User: A methionine sits on a strand of the DUF4258 domain-containing protein from Nocardia, just ahead of a short loop, and a nanobody is modelled against that patch.

The target sequence is: MGRGGDGPPGTKVGPAATDADREALIHELQQAGVKFDPDKLVRIGRNADGKIIFLEQGNPRAGLQHVLSHANDFANKGIPENEIADVVMKAVTQGERVGVSGRDRPIYQIMHNGTLIRVAVTVGSNGFIVGANPVS

The starting nanobody is: EVQLVESGGGLVQPGGSLRLSCAASDYIFRRNWIGWYRQAPGKGREFVAAINSRGITDYADSVKGRFTISRDNSKNTVYLQMNSLRAEDTAVYYCAAILTTNIGKKYWGQGTQVTVSS

Computed backbone of the complex, before any changes:
């Protein structure tokens, strides 16, 4: 009996890989009563604890726009701007927690194009990515 | 001591397949990413694929869909299945342990030659 991949939609750890995975996670988030704008959703995924984590376009204080204020720092680590959203989602959904930046910002470690990279990511209680920056 | 032993290289025609193996010492295998890099003559080493102890993988765009990395925990071995091989895949393939504790540090195997030729 083949049971590989037959769990409920959206149970796979990591960034949503297909449009169907994405839609399943969106529906689950809506059912949980989390407020977000699906038209402004950039990325969505599930972390190892089963929590849905998502990145919206945002504004200068939170979300992708805020993350991109660190674009030069990401570029210095070999991460071009068009890859930043994917790197951040991979870090928070599949990365190994390796430390804390400042008081309470988790640091995640991931492999990106053959290079181990550490990224601090702030996630709100509802799963919203507030900010992210590469760290040493 | 870190030990990485590659095998499985050889000569193959375009469109063919090869499977590379990399056996690692238990300590290295359980704690680090294990991956493959390749170096064609006159070029630098380029990333091919890597896998960690939880089975998370990363692939270079140039090999996605053709190459599959996997691991066998009972043998402390990582495999690279290479399908639909092309002339541009010709290179020395190096197994590497990519250390999670010392960012940027890698240990390298001796390399195995893969030649794709008519």
């Amino acid at each position: 009996m083949g049971r590989g991949g037959d769990g409920p939609p959206g149970t796979k750890v990591g960034p949503a890989a297909t449009d169907a995975d994405r839609e399943a996670l969106i529906h689950e988030l809506q059912q949980a009563g989390v407020k977000f704008d699906p038209d402004k959703l950039v990325r969505i995924g599930r972390n190892a604890d089963g929590k849905i984590i998502f990145l919206e376009q945002g504004n200068p204080r939170a979300g992708l726009q805020h993350v991109l204020s660190h674009a030069n720092d990401f570029a210095n680590k070999g991460i071009p701007e068009n890859e930043i959203a994917d790197v951040v989602m991979k870090a928070v959904t599949q990365g190994e927690r390796v430390g804390v930046s400042g008081r309470d910002r988790p640091i995640y470690q991931i492999m990106h194009n053959g290079t181990l990279i550490r990224v601090a990511v702030t996630v709100g209680s509802n799963g919203f990515i507030v900010g992210a920056n590469p760290v040493s | 001591e870190v030990q990485l032993v590659e095998s499985g290289g050889g000569l193959v025609q375009p469109g063919g397949s090869l499977r590379l193996s990399c056996a690692a010492s238990d300590y290295i295998f359980r704690r680090n990413w294990i991956g493959w890099y390749r170096q064609a003559p006159g070029k630098g080493r380029e990333f091919v694929a890597a896998i960690n102890s939880r089975g998370i993988t990363d692939y270079a765009d140039s090999v996605k869909g053709r190459f599959t990395i996997s691991r066998d925990n009972s043998k402390n071995t990582v495999y690279l299945q290479m399908n639909s091989l092309r002339a541009e895949d010709t290179a020395v393939y190096y197994c590497a342990a990519i250390l999670t504790t010392n960012i940027g540090k890698k240990y390298w195997g001796q390399g195995t030659q893969v030649t794709v030729s008519s």

How should I read the effects of changing this binder?

Expert: Every structure and binding effect here comes from computation, with nothing measured. Each round is compared with the reference, the best design up to that point. Numbering runs sequentially along each chain and follows no antibody scheme.

User: In CDR3, Ile98 rests against the target's Met111 and Leu116. What does Ile98→Leu do?

Expert: Predicted affinity falls, so the starting design remains the reference. Leu98 keeps target Met111 but loses Leu116. At target Gly114, binder Tyr37 packs more closely while binder Asp58 loses a hydrogen bond. The shifted branch probably fits less well among these particular neighbours.

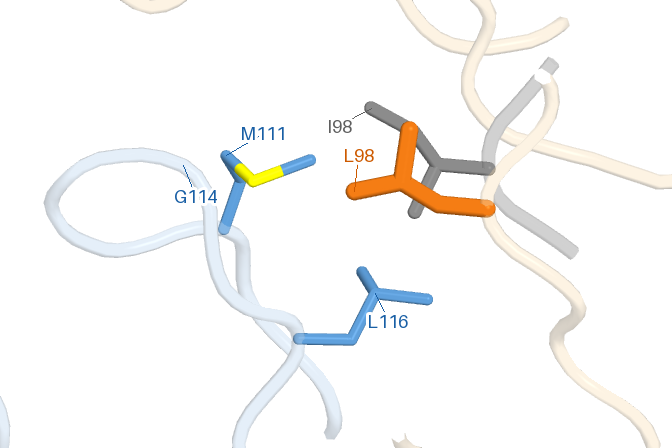
Ile98→Leu near target Met111, Gly114 and Leu116, with the old side chain gray, the new one orange and target residues blue. Each close-up shows one of several predicted models, with close polar atoms joined by dashes; the discussion ignores those that don't recur across predictions.

User: Arg54 in CDR2 hydrogen-bonds to the backbone of target Gln94. How does Arg54→Leu fare?

Expert: Predicted affinity is about the same, and the reference keeps arginine. Leu54 finds no lasting partner, and binder Asp58 loses its bond to target Gly114. Neither lost bond seems essential in this design.

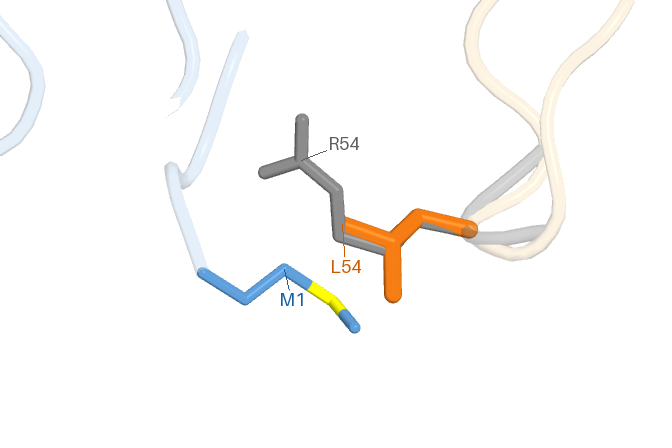
Arg54→Leu with target Met1, the old binder superimposed on the new pose.

User: What about Tyr59→Ala, where the CDR2 tyrosine only grazes target Asn113?

Expert: The replacement is predicted to be harmless, though it is not adopted. Ala59 makes no steady contact with the target, and the ring apparently adds little to the interface.

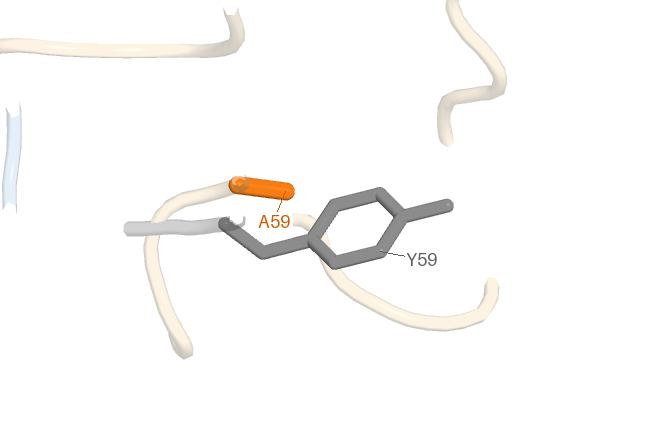
Tyr59→Ala, with no target residue near enough to draw.

User: Thr100 in CDR3 uses its backbone to hydrogen-bond with target Arg118. What happens with Thr100→Val?

Expert: Predicted affinity holds level, so threonine stays. Val100 preserves that bond and adds packing against target Leu116, while binder Arg54 loses its bond to target Gln94. Exchanging a hydroxyl for a methyl group seems to bring no net benefit.

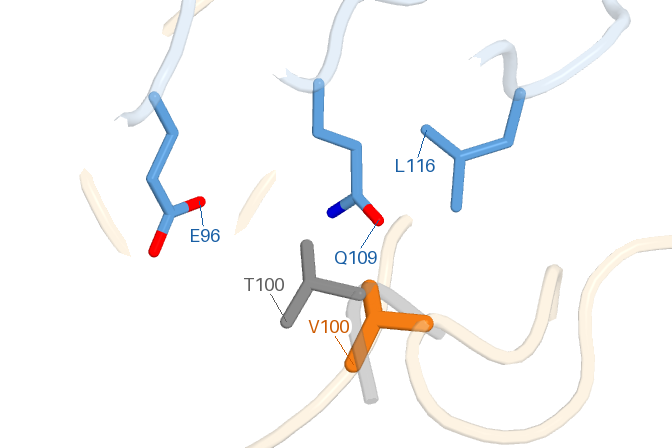
Thr100→Val beside target Glu96, Gln109 and Leu116.

User: And Thr100→Phe, starting from the same threonine and its bond to target Arg118?

Expert: By the model, this design is about as likely to bind as the reference, which stands. Phe100 gives up the backbone bond and lies against target Glu96 and Val98. The ring's new packing may offset what is lost.

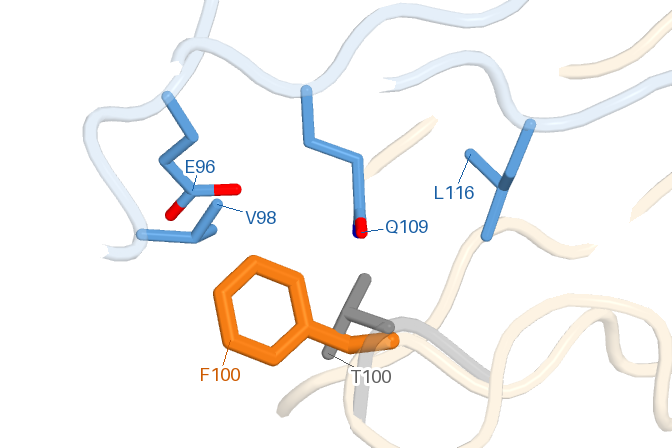
Thr100→Phe with target Glu96, Val98, Gln109 and Leu116.

User: Asp58 in CDR2 forms a salt bridge with target Lys90, touches Met111 and hydrogen-bonds to the backbone of Asn113 and Gly114. What follows from Asp58→Asn?

Expert: There is little change in predicted affinity, and aspartate is retained. Asn58 loses the salt bridge but keeps the packing and the bonds to the target loop, while binder Arg54 lets go of target Gln94. In this setting the charge appears dispensable.

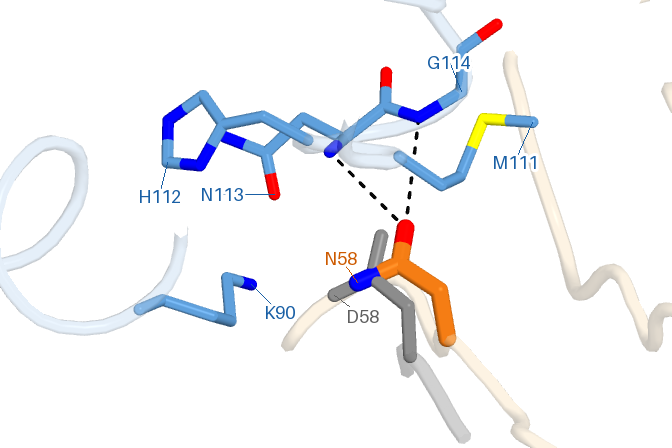
Asp58→Asn among target Lys90, Met111, His112, Asn113 and Gly114.

User: Ile103 in CDR3 lies against target Gln109, Leu116 and Arg118. What does Ile103→Leu give?

Expert: Predicted affinity is higher, and this design becomes the reference. Leu103 packs steadily against only target Arg118, so the contacts do not explain the gain.

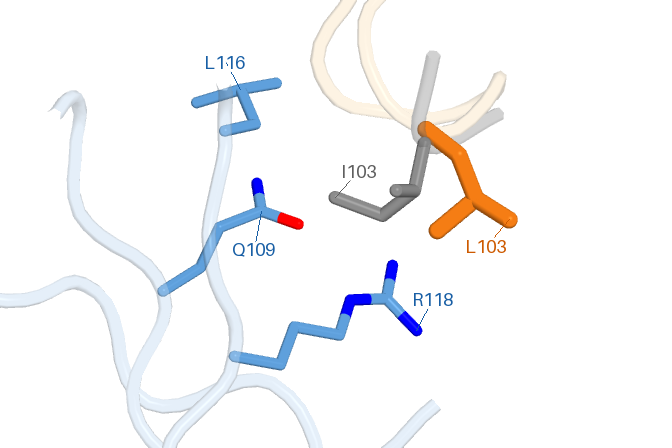
Ile103→Leu beside target Gln109, Leu116 and Arg118.

User: The next round combines Trp33→Pro, Ile98→Leu and Asn102→Asp. In the reference, Trp33 of CDR1 touches target Met111, Ile98 touches target Met111 and Leu116, and Asn102 of CDR3 has no steady partner. What is the result?

Expert: The combination is predicted to boost binding, and all three replacements enter the reference. Pro33 meets target Met111 and Leu116, Leu98 meets target Thr115 and Leu116, and Asp102 still has no steady partner.

Elsewhere, binder Asn52 gains packing with target Met111, binder Arg54 reaches target Glu96, and binder Thr100 makes a backbone bond to target Arg118. Binder Ile56 loses its packing with target Gln94, and binder Asp58 loses target Lys90 and His112. A compact ring in place of bulky tryptophan may let the surfaces settle differently, accommodating a Leu98 that is unfavorable alone. This round cannot assign credit to any one replacement.

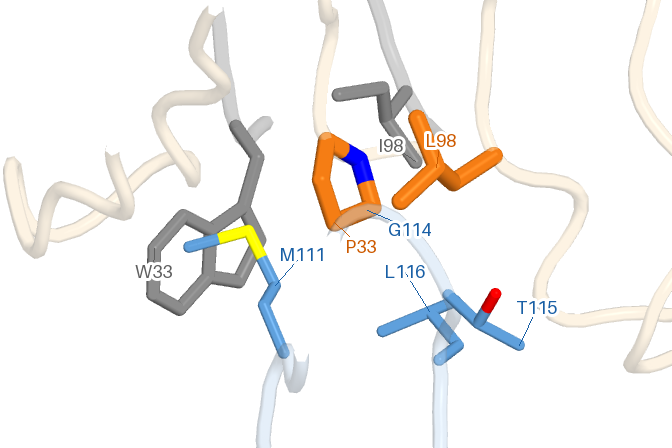
Ile98→Leu and Trp33→Pro with target Met111, Gly114, Thr115 and Leu116.

User: Binder Arg54 now bonds to the backbone of target Gln94 and leans on Glu96. How does Arg54→His compare?

Expert: It is predicted to be neutral, so arginine remains. His54 keeps the contact with target Glu96 without the backbone bond, and binder Asp58 regains its salt bridge to target Lys90. As with leucine, the position seems tolerant.

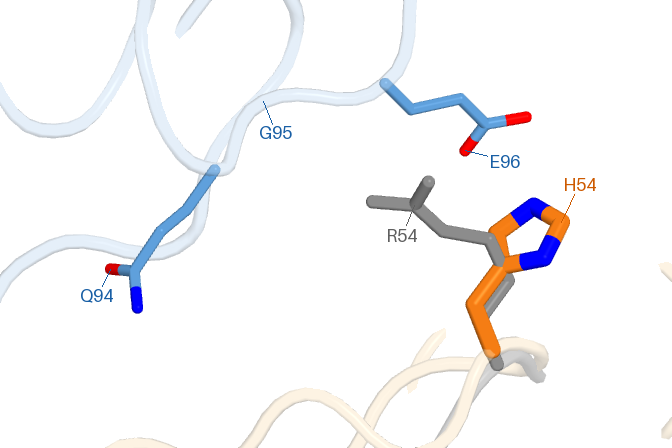
Arg54→His near target Gln94, Gly95 and Glu96.

User: Ile56 in CDR2 now just brushes target Met111. What comes of Ile56→Asp?

Expert: Predicted affinity rises, and Asp56 is carried into the reference. It makes only glancing contact with target Gln94 and Met111, which leaves the gain unexplained. One possibility is that a charged group suits a largely unburied position better than a hydrophobic one.

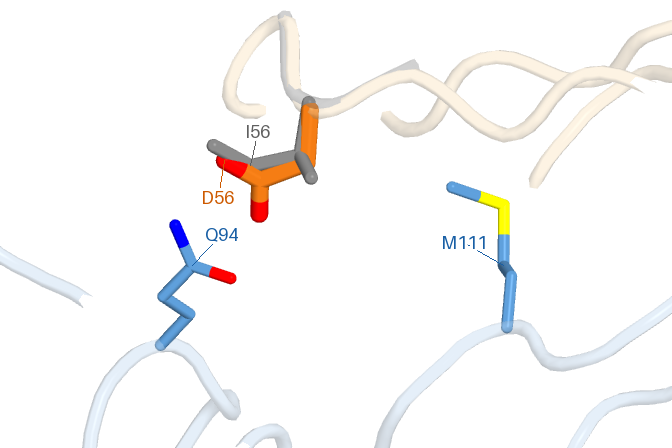
Ile56→Asp beside target Gln94 and Met111.

User: Ile51, also in CDR2, has only marginal contact with target Met111. Does Ile51→Val matter?

Expert: Predicted affinity hardly moves, and the reference is unchanged. Val51 is just as marginal against target Met111, suggesting that isoleucine's extra carbon does little for the interface.

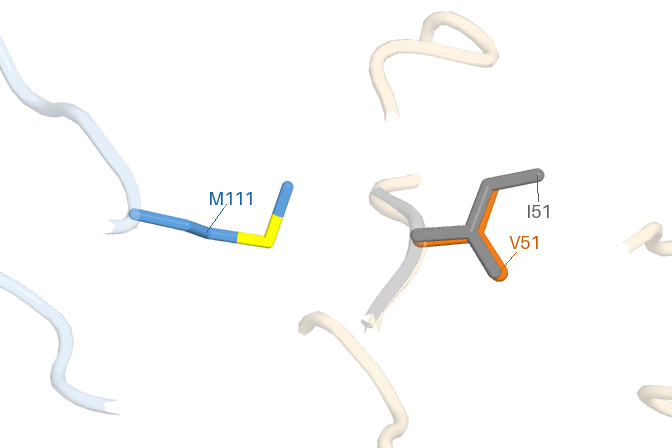
Ile51→Val with target Met111.

User: Binder Pro33 sits against target Met111 and Leu116. What about Pro33→Asn?

Expert: This design is far less likely to bind, by the model, and proline stays. No reliable bound arrangement emerges, so new contacts cannot be described. A polar amide plausibly suits those hydrophobic side chains poorly, and removing proline may also loosen the binder's local backbone.

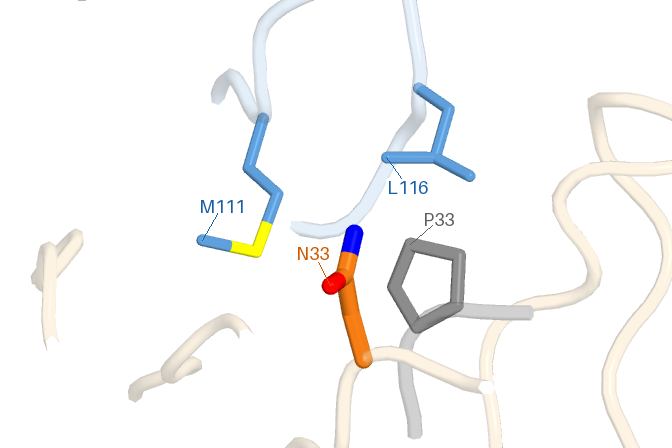
Pro33→Asn with target Met111 and Leu116.

User: Binder Leu103 now contacts target Leu116, Arg118 and Ser136. How does Leu103→Glu turn out?

Expert: It is predicted to be harmful and is not kept. Glu103 forms a salt bridge with target Lys77 and both touches and hydrogen-bonds to Ser136, but it no longer packs against Leu116 or Arg118. The new polar contacts probably fail to repay the lost nonpolar packing.

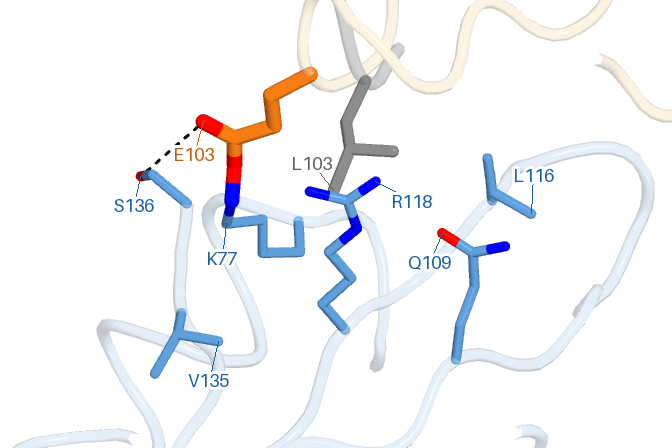
Leu103→Glu among target Lys77, Gln109, Leu116, Arg118, Val135 and Ser136.

User: From that same leucine, against target Leu116, Arg118 and Ser136, what does Leu103→Ile do?

Expert: Predicted affinity is essentially unchanged, and leucine is retained. Ile103 reaches the same target residues. Leucine's earlier advantage therefore seems to depend on the surrounding design, with either branched hydrophobic side chain serving here.

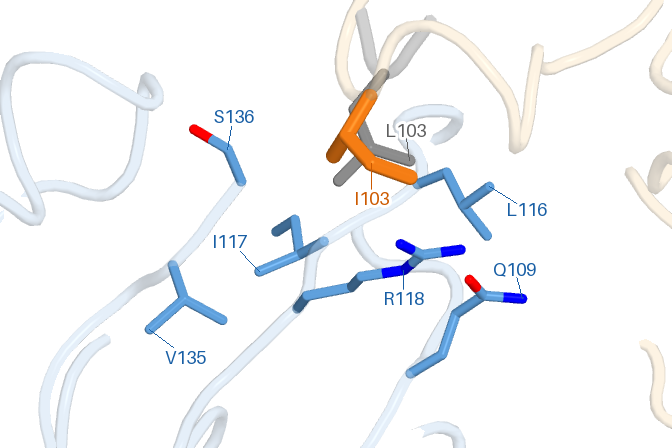
Leu103→Ile among target Gln109, Leu116, Ile117, Arg118, Val135 and Ser136.

User: Thr57 in CDR2 lies at the fringe of target Met111. What is the effect of Thr57→Met?

Expert: The model predicts no real difference in binding, so threonine stays. Met57 also only skims target Met111, and its longer side chain apparently finds nothing more to hold.

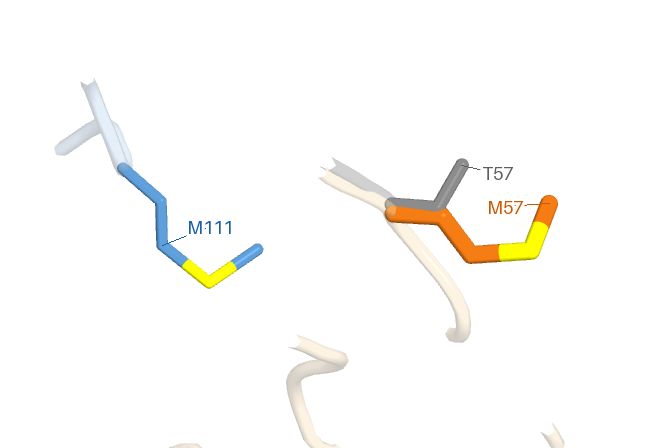
Thr57→Met near target Met111.

User: Another round joins Arg54→Tyr, Asp58→Glu and Leu103→Phe. Beforehand, Arg54 contacts target Gln94 and Glu96, Asp58 touches target Met111 and bonds to the Asn113 and Gly114 backbone, and Leu103 meets target Leu116, Arg118 and Ser136. How do they fare together?

Expert: Predicted affinity is lower, and none is carried forward. Tyr54 packs against target Arg3 and Glu96, hydrogen-bonding to Glu96 in place of Gln94. Glu58 keeps aspartate's contacts and adds target His112, while Phe103 keeps leucine's and adds target Ile117. Binder Asp56 gains a salt bridge to target Arg3, and binder Thr100 loses its packing with target Leu116.

Added contacts thus need not mean a better prediction. The new shapes may strain the fit, but no single replacement can be blamed.

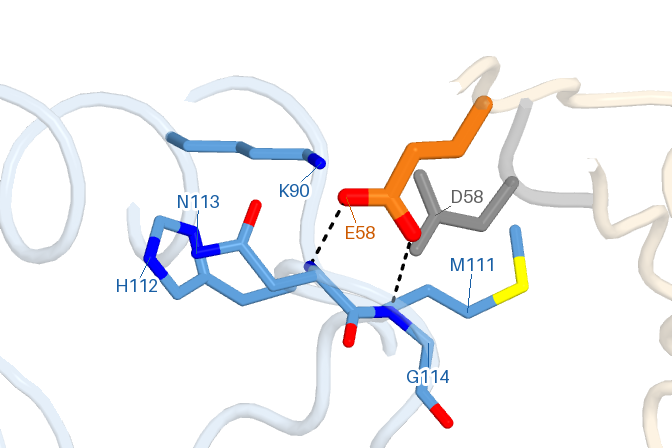
Asp58→Glu among target Lys90, Met111, His112, Asn113 and Gly114.

User: Pro33→Trp restores the starting residue where proline touches target Met111 and Leu116. What happens?

Expert: Predicted affinity falls sharply, and the reference keeps proline. Trp33 touches the same pair, but the contacts around it change. Binder Leu98 trades target Thr115 for Met111, binder Asn52 loses target Met111, and binder Asp58 loses its bond to target Gly114 while regaining the Lys90 salt bridge.

The large ring probably disturbs how its neighbours seat. Because only position 33 changes, this round shows that proline matters to the prediction in the present design, and that hydrophobic character alone seems insufficient.

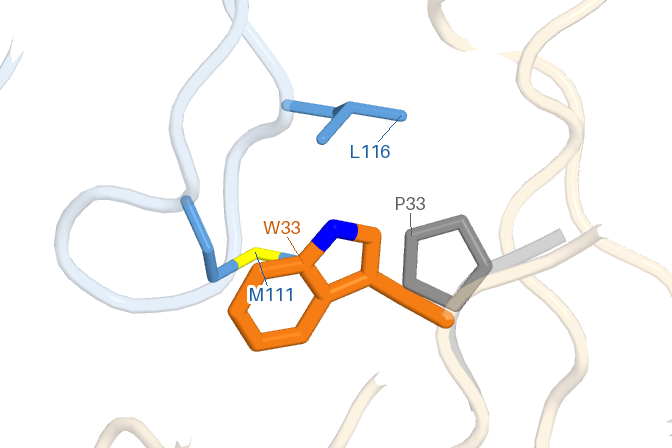
Pro33→Trp with target Met111 and Leu116.

User: What does Asp58→Asn do in this reference, where the aspartate touches target Met111 and bonds to the backbone of Asn113 and Gly114?

Expert: It is predicted to diminish binding greatly, so aspartate stays. Asn58 makes the same contacts, which therefore do not account for the drop, and this reference has no salt bridge to target Lys90 to lose. The same replacement is neutral in the starting design, so the intervening changes may have made the interface more dependent on the carboxylate. Tolerance in one background need not carry over to another.

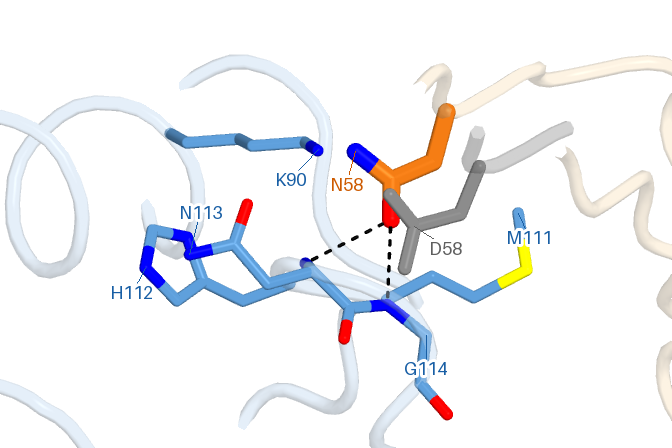
Asp58→Asn with target Lys90, Met111, His112, Asn113 and Gly114.

User: Which design comes out best overall?

Expert: It is the reference carrying Trp33→Pro, Ile56→Asp, Ile98→Leu, Asn102→Asp and Ile103→Leu. Its predicted affinity is far higher than that of the starting nanobody, and its interface is modelled with confidence.

Its sequence is: EVQLVESGGGLVQPGGSLRLSCAASDYIFRRNPIGWYRQAPGKGREFVAAINSRGDTDYADSVKGRFTISRDNSKNTVYLQMNSLRAEDTAVYYCAALLTTDLGKKYWGQGTQVTVSS

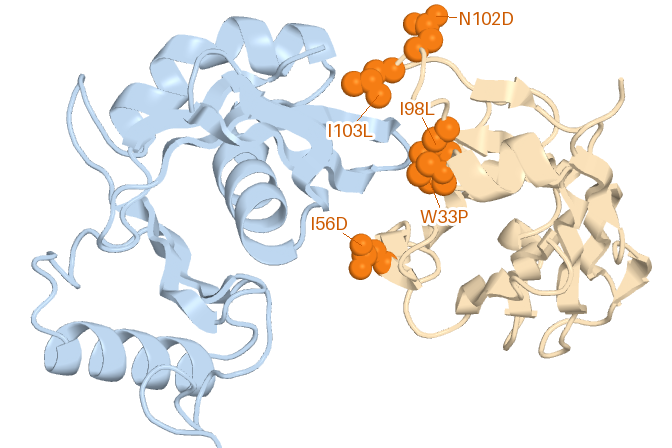
The whole final complex, with the target pale blue, the binder pale orange and side chains that differ from the start as orange spheres.

User: What does this target want from a binder?

Expert: The predictions favor compact nonpolar cover over target Met111 and Leu116. Proline at binder position 33 supplies it, and both asparagine and tryptophan do far worse there. Leucine or isoleucine at binder position 103 extends the cover across target Leu116, Arg118 and Ser136. Binder Leu98 packs alongside, though it has no demonstrated benefit of its own.

At the target's Asn113 and Gly114 loop, the predictions favor aspartate at binder position 58, bonding to the backbone. The binder's framework residues Tyr37 and Phe47 also hold this loop, and its Asn52 touches target Met111, but none of these is varied. Aspartate is preferred to isoleucine at binder position 56, while positions 51, 54, 57, 59 and 100 accept the single replacements tried without gain.

By these predictions, the things to avoid are a bulky or polar side chain at binder position 33, glutamate in place of the nonpolar packing at 103, the combination of Tyr54, Glu58 and Phe103, and asparagine at 58 once the rest of this interface is in place.